# Fitting a minibinder to a Nealsonbacteria endonuclease

How does a small protein grip a surface that mixes oily and charged side chains? Burying hydrocarbon releases water favorably, but burying a charge is costly unless it finds a partner. Our site, on an endonuclease from Candidatus Nealsonbacteria, sets leucines, isoleucines and phenylalanines among acidic and basic residues.

The target: MKEKLNVAREKLLGLYGIGPETADTILLYALDRPTFVIDAYTQKLVKKEKIAKNLEYNYLKQLFEENLPKDTILFQSFHTLIIVDQKGREGSMMRIV

The starting 67-residue binder: MTERQRLLRIYLRLIAIRNPDDPERARRHIRRLSELIPPEDEPVLKPFEGKSWSEVRADARAEEAAQ

Computed backbone of the complex, before any changes:
């Protein structure tokens, strides 16, 4: 049986130098677990689209996770597209997973 | 429109605009979304029904320009 997501996440957060963004990135992309990643590009989208005024990490993570189907591929796709969108406004393109 | 539907519409717009070189990947992600959402959210998909990919992208760009 796989470890519960919250337990796996807490173990990563207990490692020295690992904060929430890094833990969630590892869970989402390396371990294929459905946890949404909040980064600076996510916060820029949230401001641009006026989704929320609160930009705190856990608040935004909960907001996205409660309002999207809990699906690893969807979370990876949305997170990657947010980065491409915000960097694309700076003239860069990223390969989309 | 609910907060969930608004977030789904943002995702769909990004799929349409930010996948110019791989329309098949974009269609796969839309299809996957259609398989995952509950019936009450299906109206977010309505703008994509019966449209060509170029129409979908043009509509998405017009929506973005309007914000």
């Amino acid at each position: 049986m796989k470890e519960k997501l919250n337990v796996a996440r807490e173990k990563l957060l207990g490692l020295y130098g690992i904060g929430p963004e890094t833990a969630d990135t590892i869970l989402l992309y390396a371990l294929d677990r459905p946890t949404f990643v909040i980064d600076a590009y996510t916060q820029k989208l949230v401001k641009k689209e006026k989704i929320a005024k609160n930009l705190e990490y856990n608040y935004l993570k909960q907001l996205f996770e409660e309002n999207l189907p809990k699906d690893t591929i969807l979370f990876q796709s949305f997170h990657t597209l947010i980065i491409v969108d915000q960097k694309g406004r700076e003239g860069s393109m990223m390969r989309i997973v | 429109m609910t907060e969930r539907q608004r977030l789904l519409r943002i995702y769909l717009r990004l799929i349409a605009i930010r996948n110019p070189d791989d329309p098949e990947r974009a269609r796969r992600h839309i299809r996957r979304l259609s398989e995952l959402i509950p019936p009450e959210d299906e109206p977010v998909l309505k703008p994509f029904e019966g449209k060509s990919w170029s129409e979908v992208r043009a509509d998405a760009r017009a929506e973005e320009a309007a914000q």

Every structure and binding effect here comes from computation, not measurement. The binder faces the target mainly with helices 1 and 2. Each variant edits the baseline, the best design so far, and is judged against it.

## R25L and H29S

On helix 2, R25 hydrogen-bonds to the backbone of target I96, and H29 rests against target S77. What happens with leucine and serine there?

The variant is predicted to destabilize the complex. Neither new residue keeps a steady contact, probably because leucine's side chain cannot hydrogen-bond and serine's is too short.

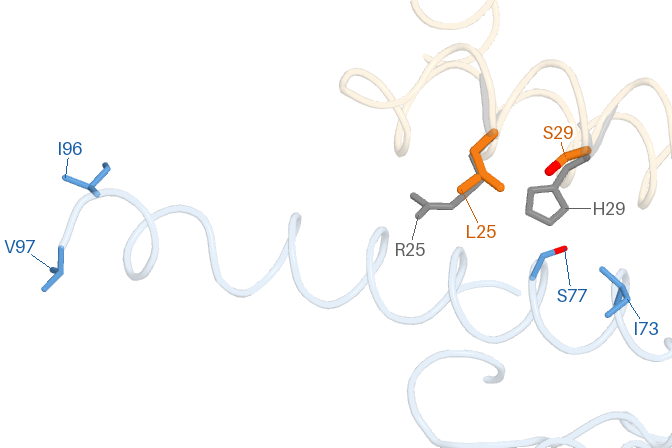
R25L and H29S near target S77 and I96, with old side chains gray, new ones orange and target residues blue. These views use one predicted model apiece and draw its polar contacts as dashes; the description keeps to bonds found in a majority of the models.

## R6K and L33R

R6, on helix 1, hydrogen-bonds to the target backbone at E49 and K50, while L33, on helix 2, grazes target P69 and L74. How do lysine and arginine compare?

They are predicted to destabilize the complex severely. K6 keeps the bonds, and R33 forms a salt bridge with target D71, but binder R25, H29 and R32 lose contacts. A charge beside oily target I73 and L74 may unsettle helix 2.

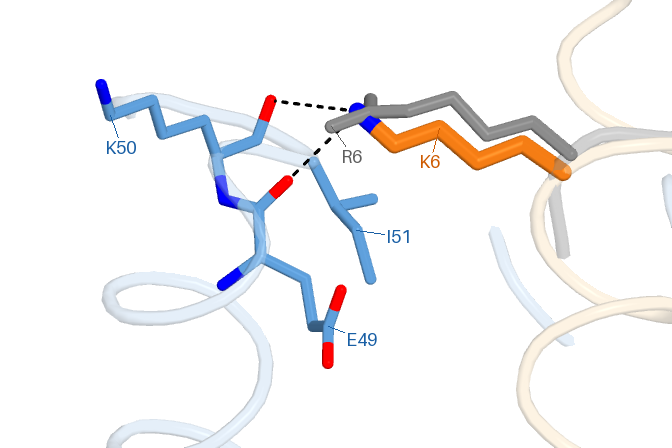
R6K beside target E49, K50 and I51.

## E3I and N19L

E3, early in helix 1, brushes target I51 and N67. N19, in the following loop, brushes target L81 and I96. What if both turn hydrophobic?

The pair is predicted to stabilize the complex and becomes the baseline. I3 settles against N67, and L19 against L81 and I96. Covering these edges with hydrocarbon plausibly helps, though either edit could be responsible.

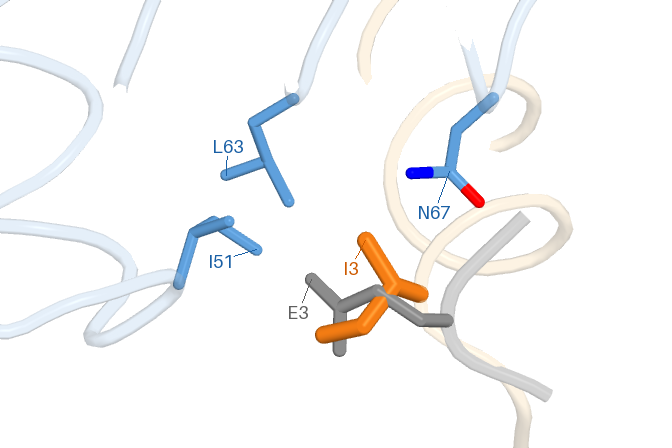
E3I near target I51, L63 and N67.

## Y11E and I15L

Midway along helix 1, Y11 lies against target L74, F78 and L81 and hydrogen-bonds to target S77. I15 only skims L81. Where do glutamate and leucine leave us?

With a complex predicted to be destabilized. L15 meets L81, but E11 retains only F78. A carboxylate is probably a poor substitute for a ring among oily neighbors.

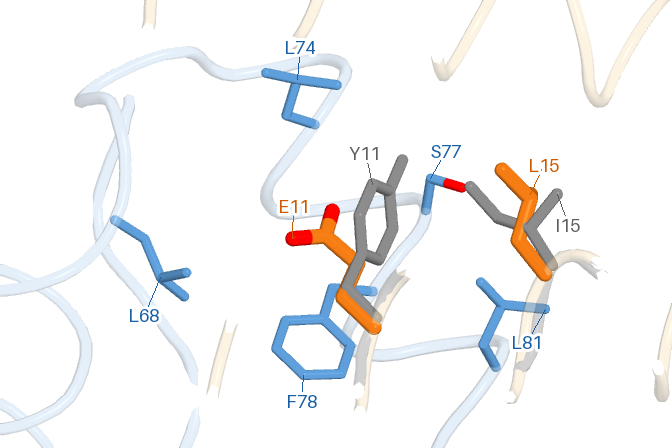
Y11E and I15L with target L74, S77, F78 and L81.

## Y11E and L19H

Now the same tyrosine edit accompanies histidine in place of L19, which touches target L81 and I96. What follows?

A large destabilization is predicted. E11 again keeps only F78, and H19 loses I96. Two hydrophobic patches appear to suffer together.

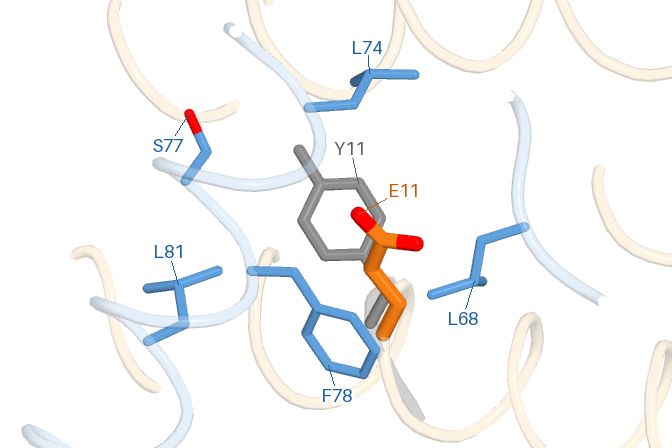
Y11E among target L74, S77, F78 and L81.

## R18K and R25L

R18, late in helix 1, forms a salt bridge with target D85, and R25 bonds to the target's I96 backbone. Does exchanging these arginines matter?

Predicted stability is essentially unchanged, so the baseline stays. K18 preserves the bridge, while L25 gives up the bond. That makes H29S the likelier culprit in the first variant, although the baseline has since changed.

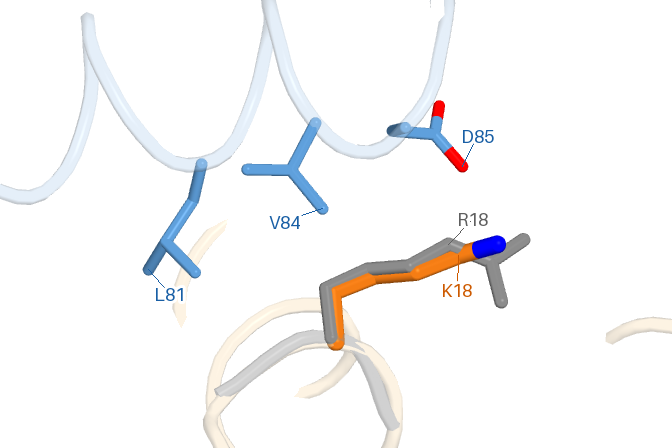
R18K near target L81, V84 and D85.

## R18K and A26G

What if the same edit at R18, the partner of target D85, comes with glycine at A26, a helix 2 residue without steady target contact?

This combination is predicted to stabilize the complex, and both edits carry forward. K18 keeps the bridge and adds target V84, while G26 stays out of contact. Glycine might let the helices adjust, but the contacts do not establish which edit helps.

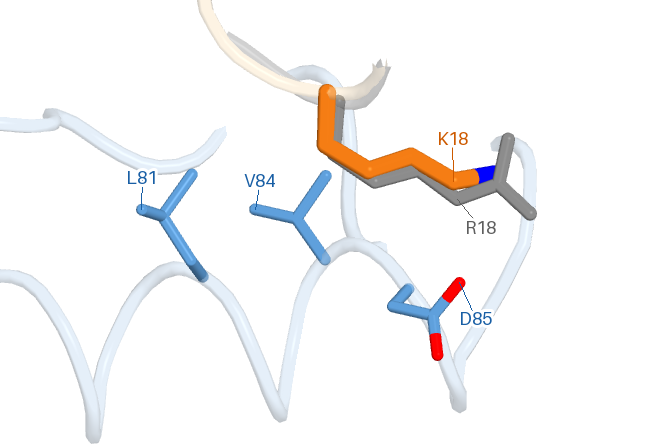
R18K with target V84 and D85.

## Y11E and L19F

Y11 now touches target L74, S77 and F78, and L19 touches target I96. How does glutamate fare with a phenylalanine in the loop?

The variant is predicted to destabilize the complex greatly. F19 reaches both L81 and I96 on the target, yet E11 holds only F78. Three different partner edits now point to Y11E as the likely liability.

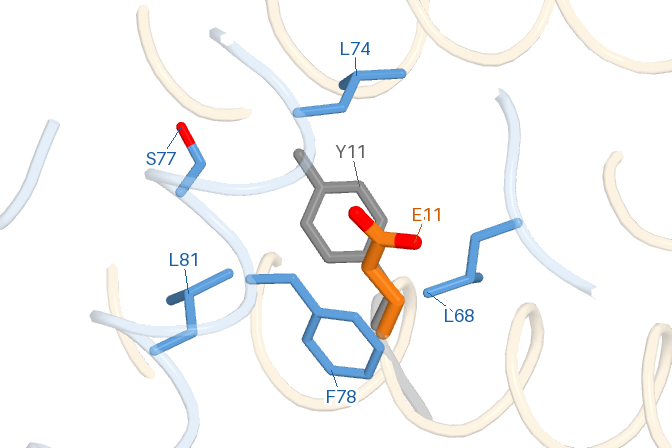
Y11E facing target L74, S77 and F78.

## L7F and P20V

L7, on helix 1, nestles among target I51, F64 and L68, and loop residue P20 grazes target I96. What do phenylalanine and valine bring?

They bring a predicted destabilization. F7 trades L68 for target L63 and N67, binder I3 and R6 lose contacts, and V20 finds no steady partner. The ring may crowd its neighbors, or the loop may miss proline's rigidity.

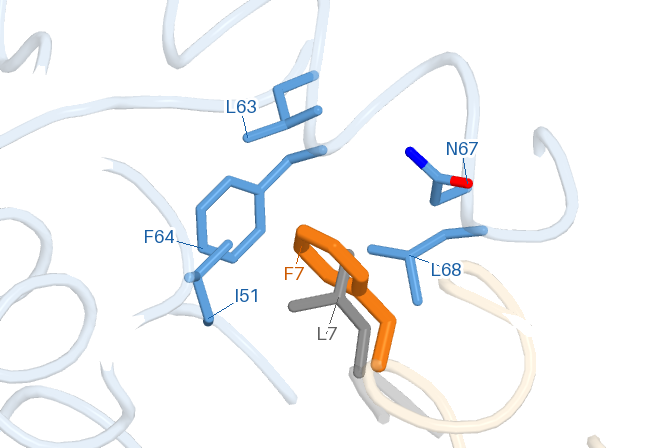
L7F among target I51, L63, F64, N67 and L68.

## R6Y and R32F

R6 bonds to the backbone of target E49 and touches target I51. R32, on helix 2, pairs with target D71 and lies along I73. What if both become aromatic?

The edits are predicted to destabilize the complex. Y6 adds a hydrogen bond to E49 and F32 reaches target L74, but the D71 salt bridge disappears. Lost positive charge beside these acids may outweigh the gains.

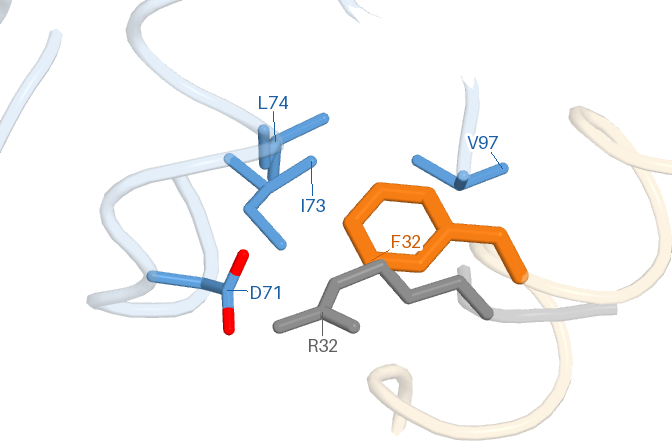
R32F beside target D71, I73 and L74.

## Y11L and E64P

Y11 spans target L74, S77 and F78, while E64, on helix 4, sits near the like charge of target D85. How do leucine and proline perform?

The complex is predicted to be strongly destabilized. P64 removes the repulsion, but L11 keeps only F78, much as glutamate did. Position 11 seems to need tyrosine's reach or hydroxyl, though proline may also disrupt its helix.

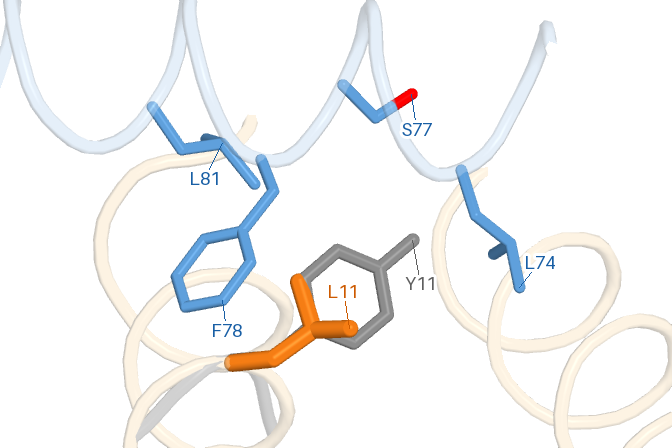
Y11L with target L74, S77, F78 and L81.

## E42K and R57H

Neither E42, on helix 3, nor R57, on helix 4, steadily touches the target. What do edits there do?

They are predicted to stabilize the complex and join the baseline. K42 and H57 also stay out of contact, while binder Y11 regains target L81 and binder I15 loses it. The contacts offer no clear explanation.

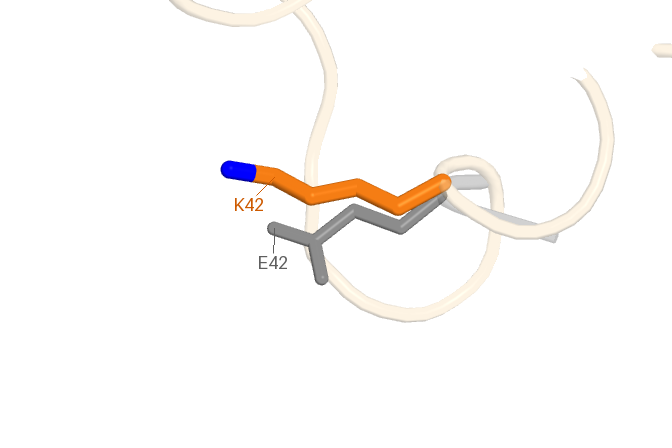
E42K, with no target residue close enough to draw.

## L33I and L36Y

On helix 2, L33 touches target L74, and L36 covers target P69 and D71. What about isoleucine and tyrosine?

The prediction is a sharp destabilization. Both keep those partners, and Y36 even hydrogen-bonds to D71, so the contacts do not explain it. Branching or bulk may strain the fit.

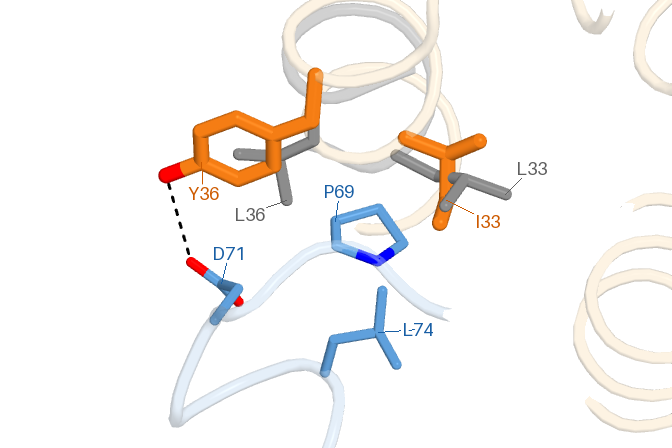
L33I and L36Y near target P69, D71 and L74.

## I3R and L14R

On helix 1, I3 meets target I51, L63 and N67, and L14 sits among target F78, L81, I82 and D85. What does arginine do at both?

It is predicted to destabilize the complex heavily. R3 keeps only L63, and R14 only L81, forming no bridge to D85. These largely oily surroundings probably cannot accommodate the charges.

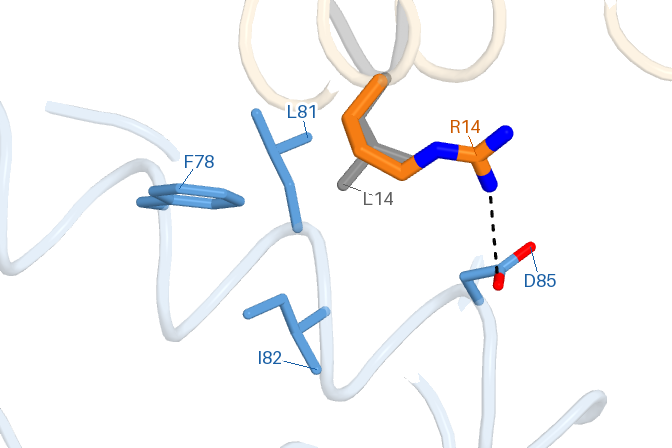
L14R with target F78, L81, I82 and D85.

## R6H and L33S

R6 engages target I51 and the E49 backbone, while L33 contacts target L74. How do shorter residues fare?

Together they are predicted to destabilize the complex. H6 touches E49 without the hydrogen bond, and S33 lets go of L74. Both plausibly lack the necessary reach.

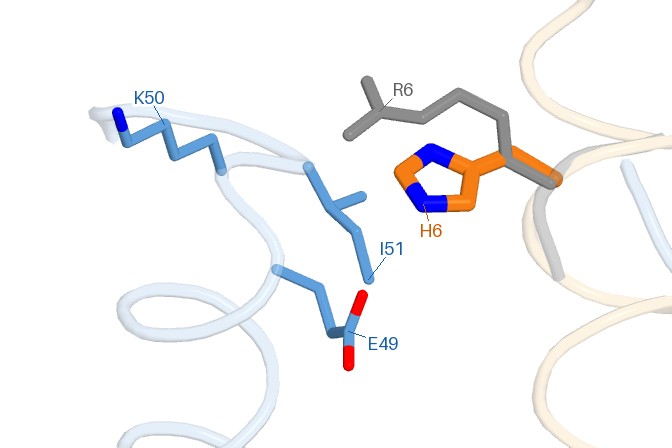
R6H near target E49, K50 and I51.

## I15Y and L36H

I15 lightly touches target L81, and L36 rests on target P69 and D71. What happens with a ring at each?

A major destabilization is predicted. Y15 meets L81, but H36 loses its partners and binder L14 loses target F78. Either ring might shift how the helices sit.

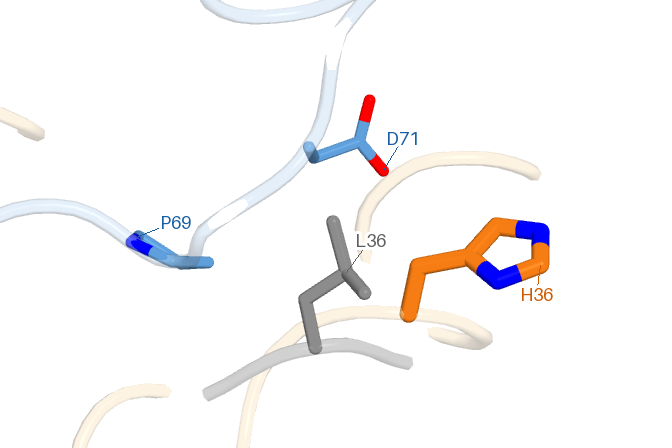
L36H near target P69 and D71.

## R13I and L36F

R13, on helix 1, forms a salt bridge with target E49, and L36 lies over target P69 and D71. What if they become isoleucine and phenylalanine?

The variant is predicted to destabilize the complex drastically, and its placement is too uncertain to read contacts. Isoleucine cannot form the bridge, and every ring tried at position 36 has accompanied a large loss, so both edits are suspect.

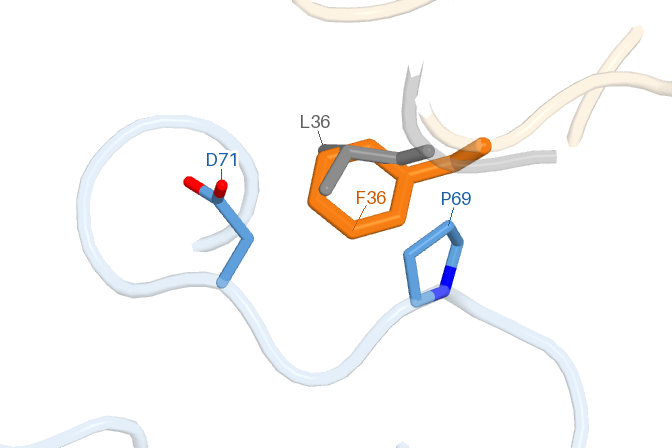
L36F with target P69 and D71.

## What this target wants

The best design carries E3I, R18K, N19L, A26G, E42K and R57H. It is predicted to form a far more stable complex than the start, with a confidently modelled interface.

Its sequence: MTIRQRLLRIYLRLIAIKLPDDPERGRRHIRRLSELIPPEDKPVLKPFEGKSWSEVHADARAEEAAQ

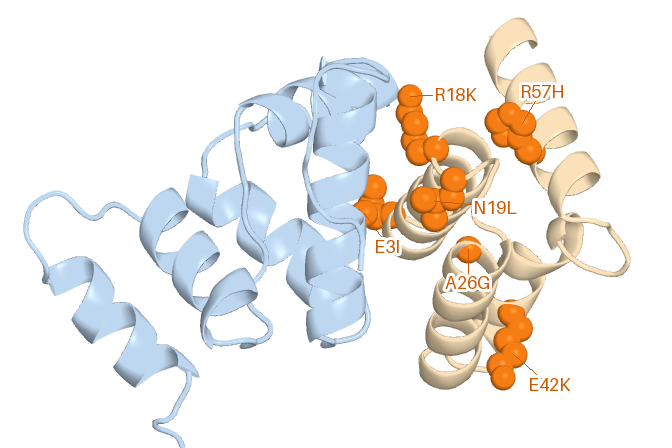
The final complex, with the target pale blue, the binder pale orange and changed side chains as orange spheres.

Because edits came in pairs, each preference is an inference. The predictions favor a hydrophobic stripe on binder helix 1, with I3, L7, I10 and L14 covering target I51, F64, F78 and L81. At its center, Y11 supplies a broad ring and a hydroxyl for target S77. Binder L19 extends the oily cover to target I96, while L33 and L36 fit target L74 and P69.

Around the rim, they favor positive side chains: binder R13, K18 and R32 for target E49, D85 and D71 respectively, and R6 for the E49 backbone. They argue against charge at binder positions 3, 11, 14 and 33, against shrinking Y11, and against rings at 7 and 36, even where the replacement offers a new contact.